The target is a bacterial anti-sigma factor antagonist.

Target sequence: MAMRGSLVIGLNTDLDHHLADEIREVIDEVVEERGIRSIIFDFSKVTFMDSSGIGLIMGRYKKMHRTGRIAIVSPCRNVERILQISGLYKIVTVFGELGEAIESCEVHDDQICAGGGRNNAKY

Starting nanobody, numbered sequentially along the chain: QVQLQESGGGLVQAGGSLRLSCAASGSISSSASWGWYRQAPGKQREFVAISGEYFILYAGSVKGRFTISRDNAKNTVYLQMNSLEPEDTAVYYCNVDQDGDEYWGQGTQVTVSA

Modelled complex:
Amino acid sequence: MAMRGSLVIGLNTDLDHHLADEIREVIDEVVEERGIRSIIFDFSKVTFMDSSGIGLIMGRYKKMHRTGRIAIVSPCRNVERILQISGLYKIVTVFGELGEAIESCEVHDDQICAGGGRNNAKY
Amino acid sequence: QVQLQESGGGLVQAGGSLRLSCAASGSISSSASWGWYRQAPGKQREFVAISGEYFILYAGSVKGRFTISRDNAKNTVYLQMNSLEPEDTAVYYCNVDQDGDEYWGQGTQVTVSA
Repeated sequence: MAMRGSLVIGLNTDLDHHLADEIREVIDEVVEERGIRSIIFDFSKVTFMDSSGIGLIMGRYKKMHRTGRIAIVSPCRNVERILQISGLYKIVTVFGELGEAIESCEVHDDQICAGGGRNNAKY
Repeated sequence: QVQLQESGGGLVQAGGSLRLSCAASGSISSSASWGWYRQAPGKQREFVAISGEYFILYAGSVKGRFTISRDNAKNTVYLQMNSLEPEDTAVYYCNVDQDGDEYWGQGTQVTVSA
């Protein structure tokens, strides 16, 4: 029986190529070692994300074999626009509060944070 | 040649708090990553929290209860553990990753009684 786990990532600066390159290996090591199936990015301090950040998120979704879940918490307006333009809304779920994302990913047996398609994803 | 020394472990009742410390000998760059891991008897070591220069990672099961912080002037990382549960019982290990070199402490026991 596989246990579900989540990884919460707090970012203290904008998600550009520098930060994306630094955290990629750390995330991958933790995800592979623990069998993490959900990644929660706390964007509350993030004001900008570039194509390196988009690639980081898409790459982690792909590495979790498309059954993994990715949540984005508290994106500002600029990031919301990037999520729309990049098509990331197809693979991430957006939450307004970190506690909501954690609860959705960890505590519900048949309710899925990565099941997609809930109207909250357009938030 | 970095040596790490953990302290602050002990016995506490469920719902209680502990603060772990880990001090490093030698020079640690501000860009180094500090981490906390734990291992319960008969289980594999598991990730708890990692603090890098511009990011912090938490296992979802401890987010909101545990806080990693660091004091670069003292070459020390902390783990504030609140709302402790019996399932948090483990040996807690400090880790530093600096320029691809990984250093580990010997661990400190945390025991949470019901």

All structures and binding effects described here come from computation, and none has been measured.

Round 1 makes L57S in the binder's CDR2, and predicted affinity falls sharply. In the starting design, L57 rests against L7 and I9, hydrophobic residues on a strand of the target. With serine, the model no longer settles on a reliable binding position. A small hydroxyl side chain probably cannot cover the nonpolar surface that leucine does. The starting design remains the reference, the best design so far and the basis for the next substitution.

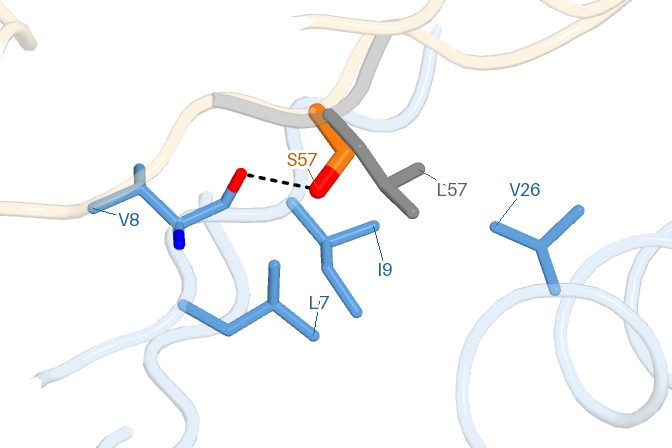
L57S beside target L7, V8, I9 and V26, with the old side chain in gray, the new one in orange and target residues in blue. The close-ups each come from a single predicted structure, whose polar contacts are dashed; the text counts only contacts that most of the models share.

Round 2 tries I56T, and the variant is predicted to bind more tightly. Both isoleucine and threonine pair with target G10 through a main-chain hydrogen bond. The differences appear on either side: binder F55 now reaches target L19, and binder L57 adds contacts with V26 and I27 on a target helix. Threonine keeps the branched shape that suits an extended strand while being smaller and more polar, which may let its neighbors settle more closely. I56T becomes part of the reference.

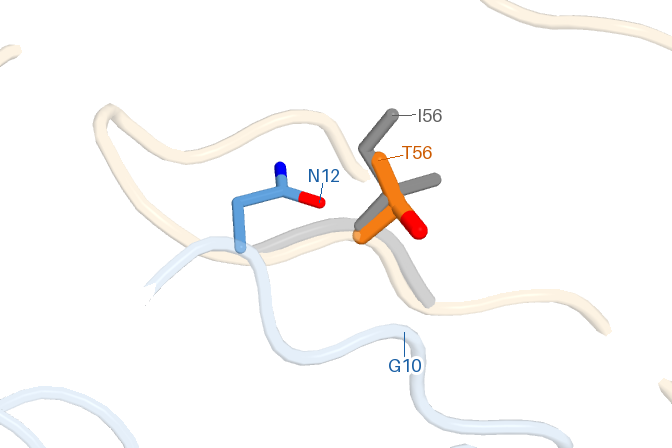
I56T with target G10 and N12.

In round 3, Y54H strengthens the modelled interaction. Binder Y54 pairs with the backbone of target N12 and lies against T13. Histidine does the same, and also hydrogen bonds to target E22 through both side chain and backbone. Binder E53 gains a backbone hydrogen bond to E22 as well, while binder L57 loses touch with target I27. A compact ring that can donate a hydrogen bond suits a nearby carboxylate, so the new bonds to E22 are the likely source of the gain. The reference now carries I56T and Y54H.

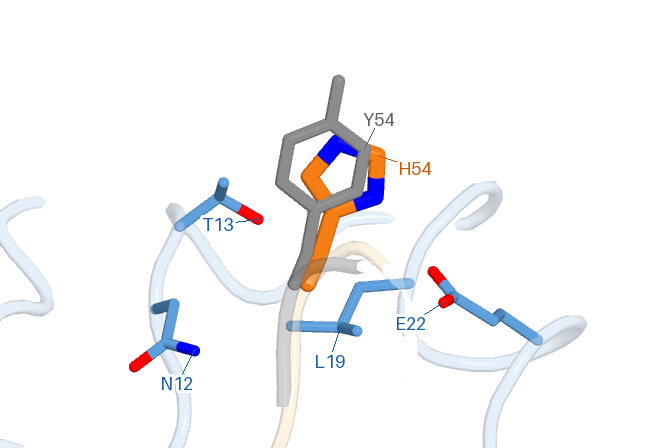
Y54H with target N12, T13, L19 and E22.

Round 4 introduces L57K, which is predicted to impair binding severely. In the reference, L57 sits among target L7, I9 and V26, between strand and helix. The lysine variant has no dependable modelled placement. Burying a charged amine among these nonpolar side chains would presumably be costly, and L57 is kept.

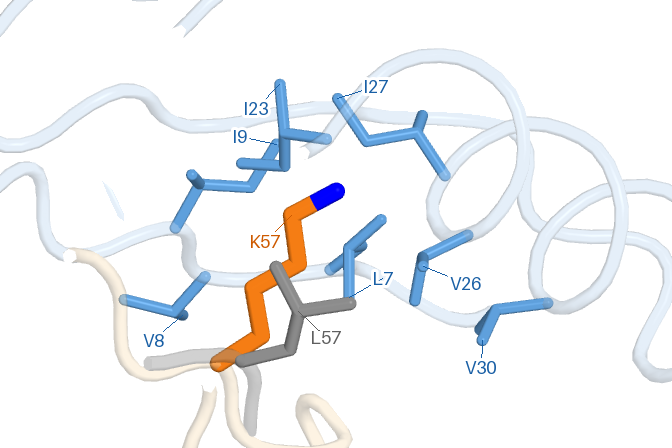
L57K laid onto the reference pose, near target L7, I9, I23, V26, I27 and V30.

With F55L in round 5, the modelled interaction gets much weaker. Binder F55 spreads across target L19, E22, I23 and V26. Leucine still meets L19, E22 and I23 but falls short of V26. Elsewhere, binder E102 comes close to the similarly charged target E29, while the unfavorable approach of binder E53 to target E22 disappears. Leucine is hydrophobic too, so the loss may reflect the missing breadth of the aromatic ring. F55 stays.

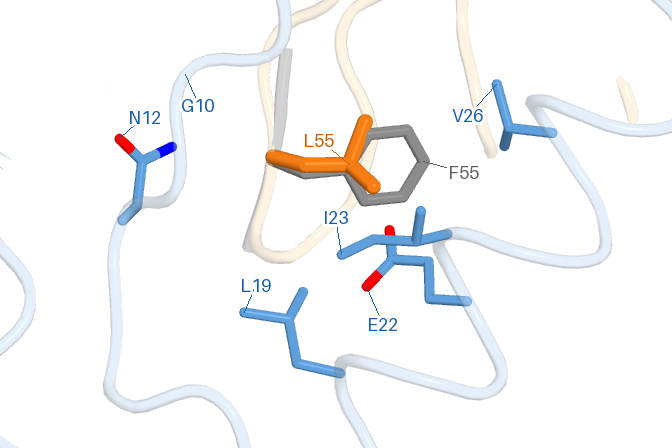
F55L with target L19, E22, I23 and V26.

Round 6 tests G52E, and predicted affinity drops steeply. Binder G52 only grazes target E22. The glutamate reaches target V26, but binder E53 and H54 both lose their backbone hydrogen bonds to E22. Although E53 also moves away from that like charge, the relief does not appear to compensate. A side chain at position 52 seems to disturb the way the loop meets E22, and the reference keeps its glycine.

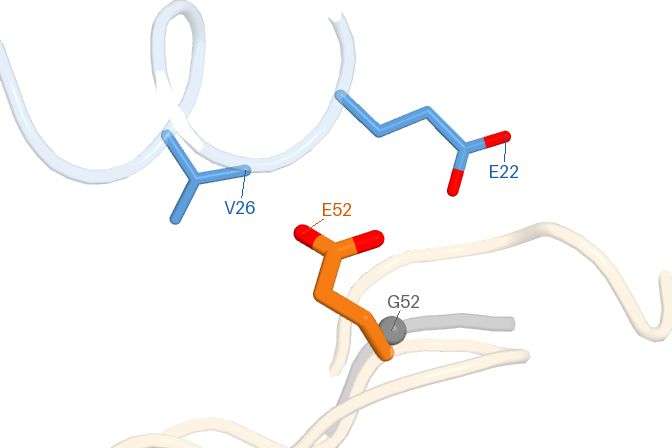
G52E with target E22 and V26.

G52Y, in round 7, is predicted to bind far more weakly. Tyrosine also leans on target V26, and the same backbone hydrogen bonds from binder E53 and H54 to target E22 are lost. Since a neutral ring has much the same effect as an acid, charge alone is an unlikely cause. Crowding, or the loss of a backbone shape that glycine allows, fits both results. The substitution is dropped.

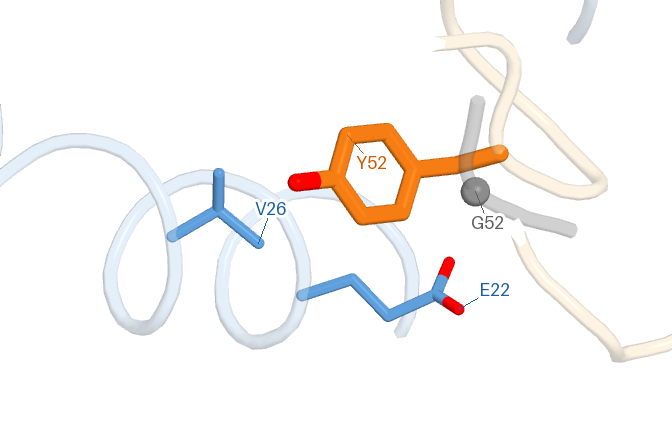
G52Y with target E22 and V26.

Round 8 makes F55I, and the modelled interaction weakens greatly. Isoleucine touches the same target residues as phenylalanine, namely L19, E22, I23 and V26, and binder E53 is no longer close to the charge of target E22. These contacts do not explain the loss. A branched aliphatic group may reach the same neighbors while filling the space between them less well than a flat ring. The reference is unchanged.

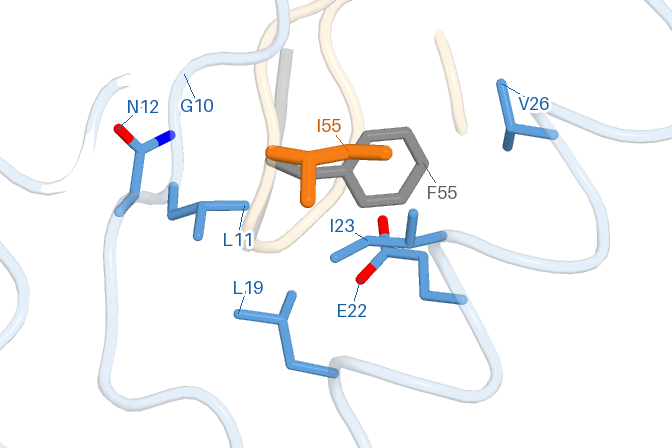
F55I with target L19, E22, I23 and V26.

Round 9 brings H54R, and predicted affinity holds about level. Arginine keeps the main-chain pairing with target N12, the contact with T13 and the backbone hydrogen bond to E22. It turns the side-chain hydrogen bond with E22 into a salt bridge and lies along target L19 and E22, while binder E102 draws near the like charge of target E29. The salt bridge brings no net gain, perhaps because ordering a long, flexible side chain and stripping water from it offsets the attraction. H54 is retained.

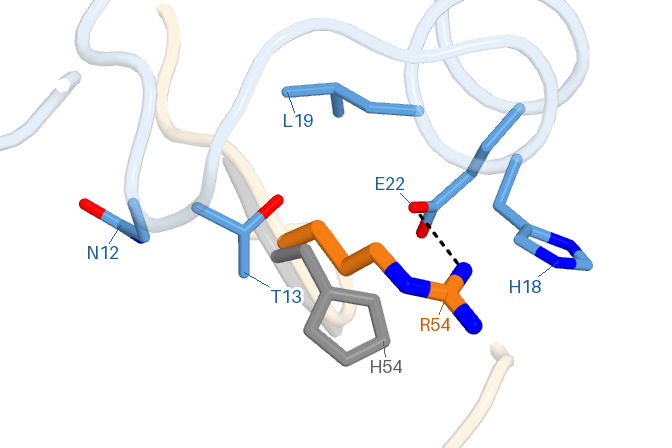
H54R with target N12, T13, H18, L19 and E22.

In round 10, L57Q is predicted to weaken binding drastically. Leucine's fit against target L7, I9 and V26 gives way to a complex that cannot be modelled with confidence. Glutamine is uncharged and fairly close to leucine in size, which suggests that polarity is enough to upset this site. L57 remains.

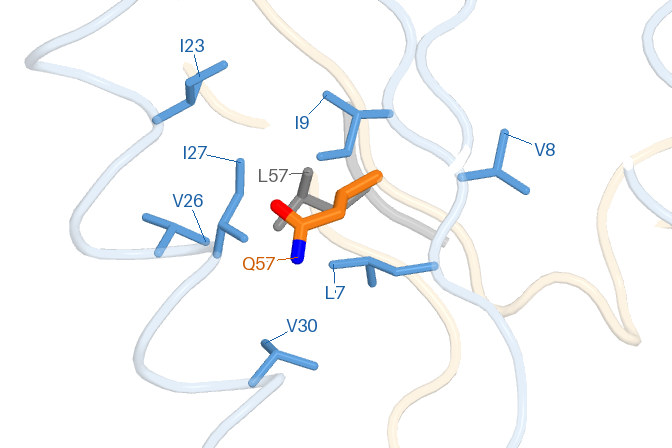
L57Q near target L7, I9, I23, V26, I27 and V30.

Round 11 substitutes F55V, and predicted affinity falls a long way. Valine keeps contact with target E22 and I23 but reaches neither L19 nor V26. Binder E46, in the framework, also loses its salt bridge with target R34, and binder E53 again moves off the charge of target E22. Together with leucine and isoleucine, valine suggests that this stretch of helix needs a larger, flatter partner. The reference keeps F55.

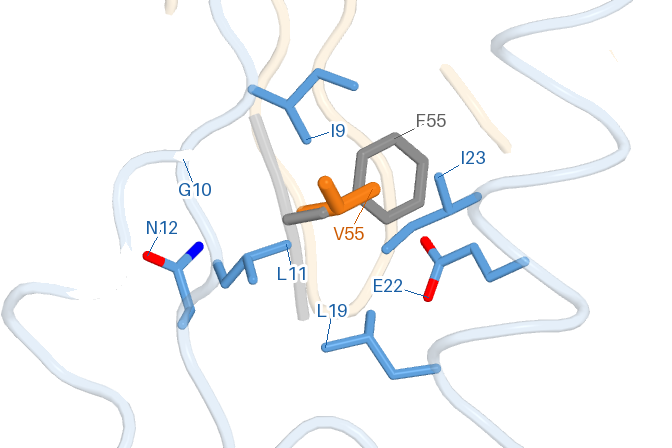
F55V with target L19, E22 and I23.

Y58A, in round 12, leaves the modelled interaction essentially unchanged. Binder Y58 meets the target through a main-chain hydrogen bond with V8, which alanine makes too. Neighboring binder L57 loses its contact with target L7, at no evident cost. The tyrosine ring therefore seems to add little to the interface. With nothing gained, Y58A is not carried forward.

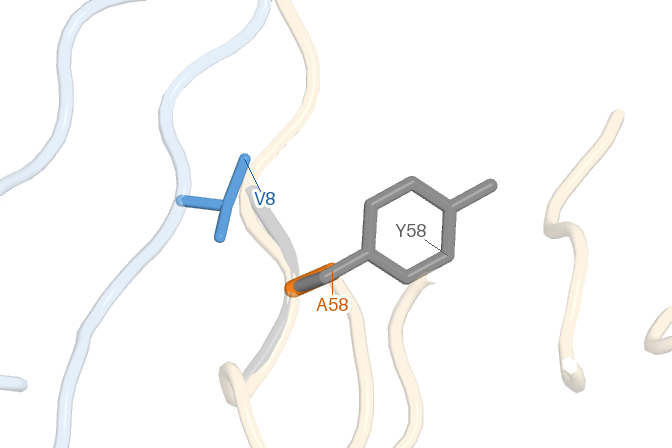
Y58A with target V8.

Round 13 tries L57R, and the variant is predicted to bind much more weakly. Leucine nestles against target L7, I9 and V26, whereas arginine leaves the binder's position on the target uncertain. Its bulky, charged tip is probably as poor a match for this greasy patch as the serine, lysine and glutamine side chains. L57 stays in the reference.

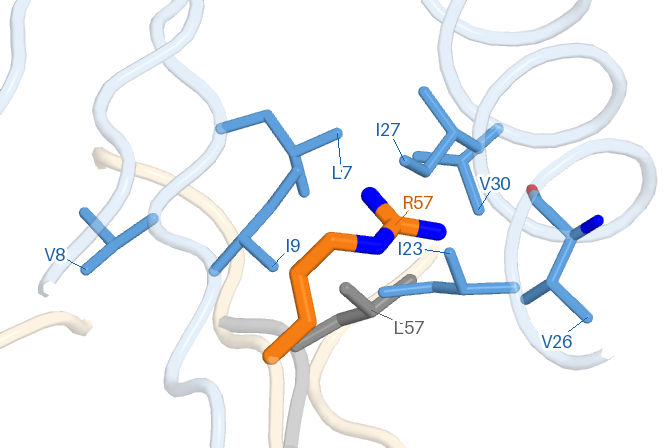
L57R laid onto the reference pose, near target L7, I9, I23, V26, I27 and V30.

For Y58F in round 14, predicted binding is about the same. Removing the hydroxyl preserves the main-chain hydrogen bond with target V8, and no other contact changes. This agrees with the alanine result, in that position 58 appears to act through its backbone. The reference retains Y58.

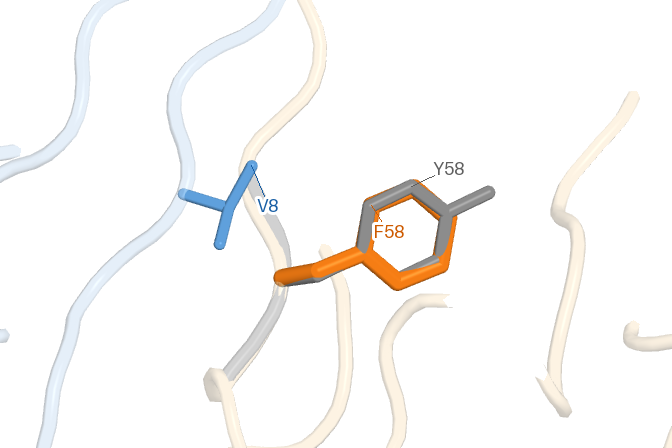
Y58F with target V8.

Round 15 makes G52N, which is predicted to impair binding heavily. Where glycine hardly meets target E22, asparagine hydrogen bonds to it, but the binder shifts on the target. Binder F55 picks up target L11, while binder E53 loses its backbone hydrogen bond to E22. In the framework, E46 loses its salt bridge with target R34 and F47 comes away from target L7. Even a modest side chain with a bonding partner seems hard to accommodate here, and G52 is kept.

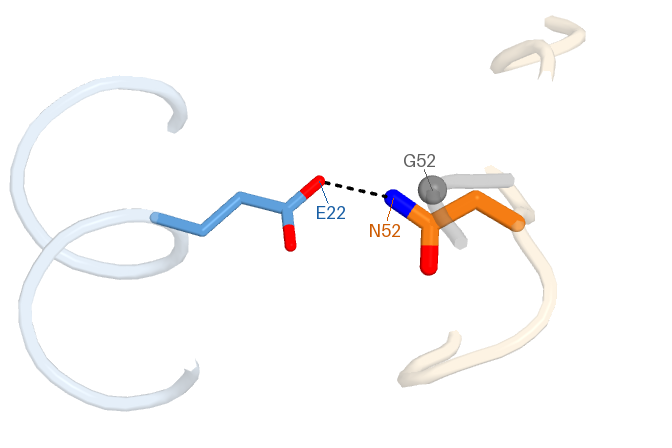
G52N with target E22.

With T56M in round 16, predicted affinity falls markedly. Methionine keeps the main-chain hydrogen bond with target G10, and the other contacts are unchanged, so they offer no explanation. One possibility is that a long, unbranched side chain supports the strand less well than threonine or isoleucine. T56 remains.

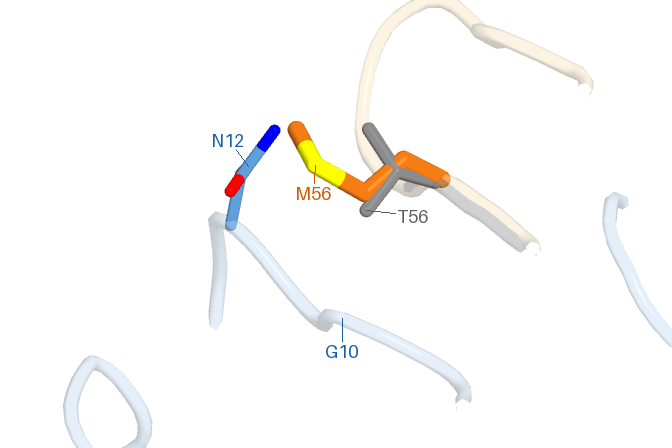
T56M with target G10 and N12.

Round 17 tests E53Q, and the modelled interaction is neither clearly stronger nor weaker. Glutamine keeps the backbone hydrogen bond to target E22 and removes the close approach of negative charges. Binder E46, meanwhile, loses its salt bridge with target R34. These changes may cancel, or both may matter little. The reference keeps E53.

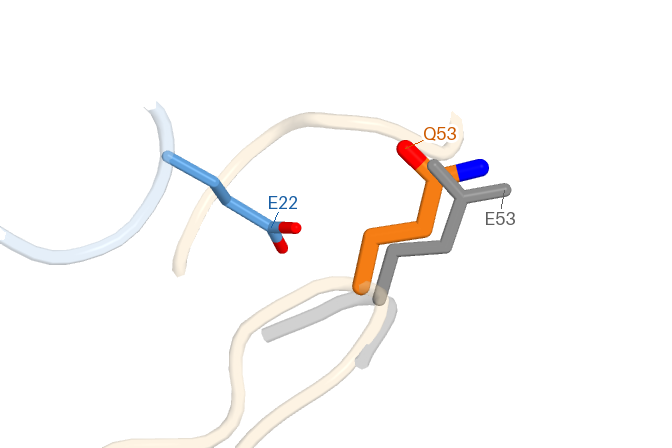
E53Q with target E22.

The best design overall is the reference from round 3, carrying Y54H and I56T. It is predicted to bind much more tightly than the starting nanobody, and its interface is modelled with confidence.

Final sequence: QVQLQESGGGLVQAGGSLRLSCAASGSISSSASWGWYRQAPGKQREFVAISGEHFTLYAGSVKGRFTISRDNAKNTVYLQMNSLEPEDTAVYYCNVDQDGDEYWGQGTQVTVSA

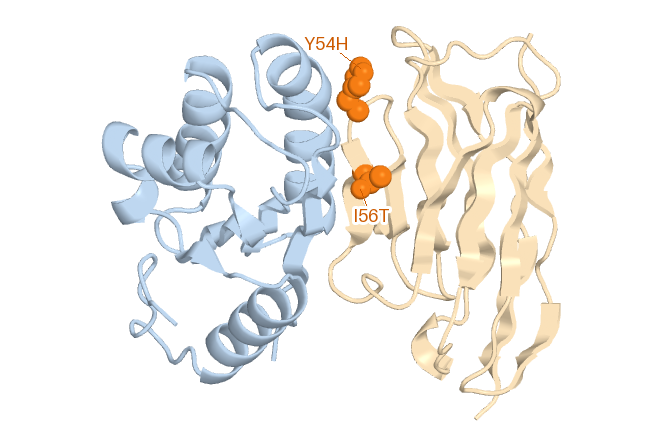
The final complex, with the target in pale blue, the binder in pale orange and the side chains changed by Y54H and I56T as orange spheres.

The predictions favor a binder that runs a strand along the target's edge, with main-chain hydrogen bonds from binder positions 54, 56, 58 and 60 to target N12, G10, V8 and S6. Between these bonds, binder F55 and L57 supply the key nonpolar contacts. Position 55 favors phenylalanine against target L19, E22, I23 and V26, and smaller aliphatic residues are poor replacements. Position 57 favors leucine against target L7, I9 and V26, and every polar or charged alternative tried there is strongly disfavored.

Near target E22, the predictions favor histidine or arginine over tyrosine at binder position 54. They also favor glycine at 52, where each added side chain costs the backbone hydrogen bond from binder E53 to E22. At 56, small, polar threonine is preferred to isoleucine, and methionine is best avoided. Positions 53 and 58, which bond through their backbones, tolerate the substitutions tried.

The rest of the modelled interface comes from binder I50 against target V26 and from the framework: E46 pairs with target R34, F47 meets L7, V30 and R34, and K63 lies against V8, L98 and I102. These binder positions are never varied, so their side-chain preferences remain untested.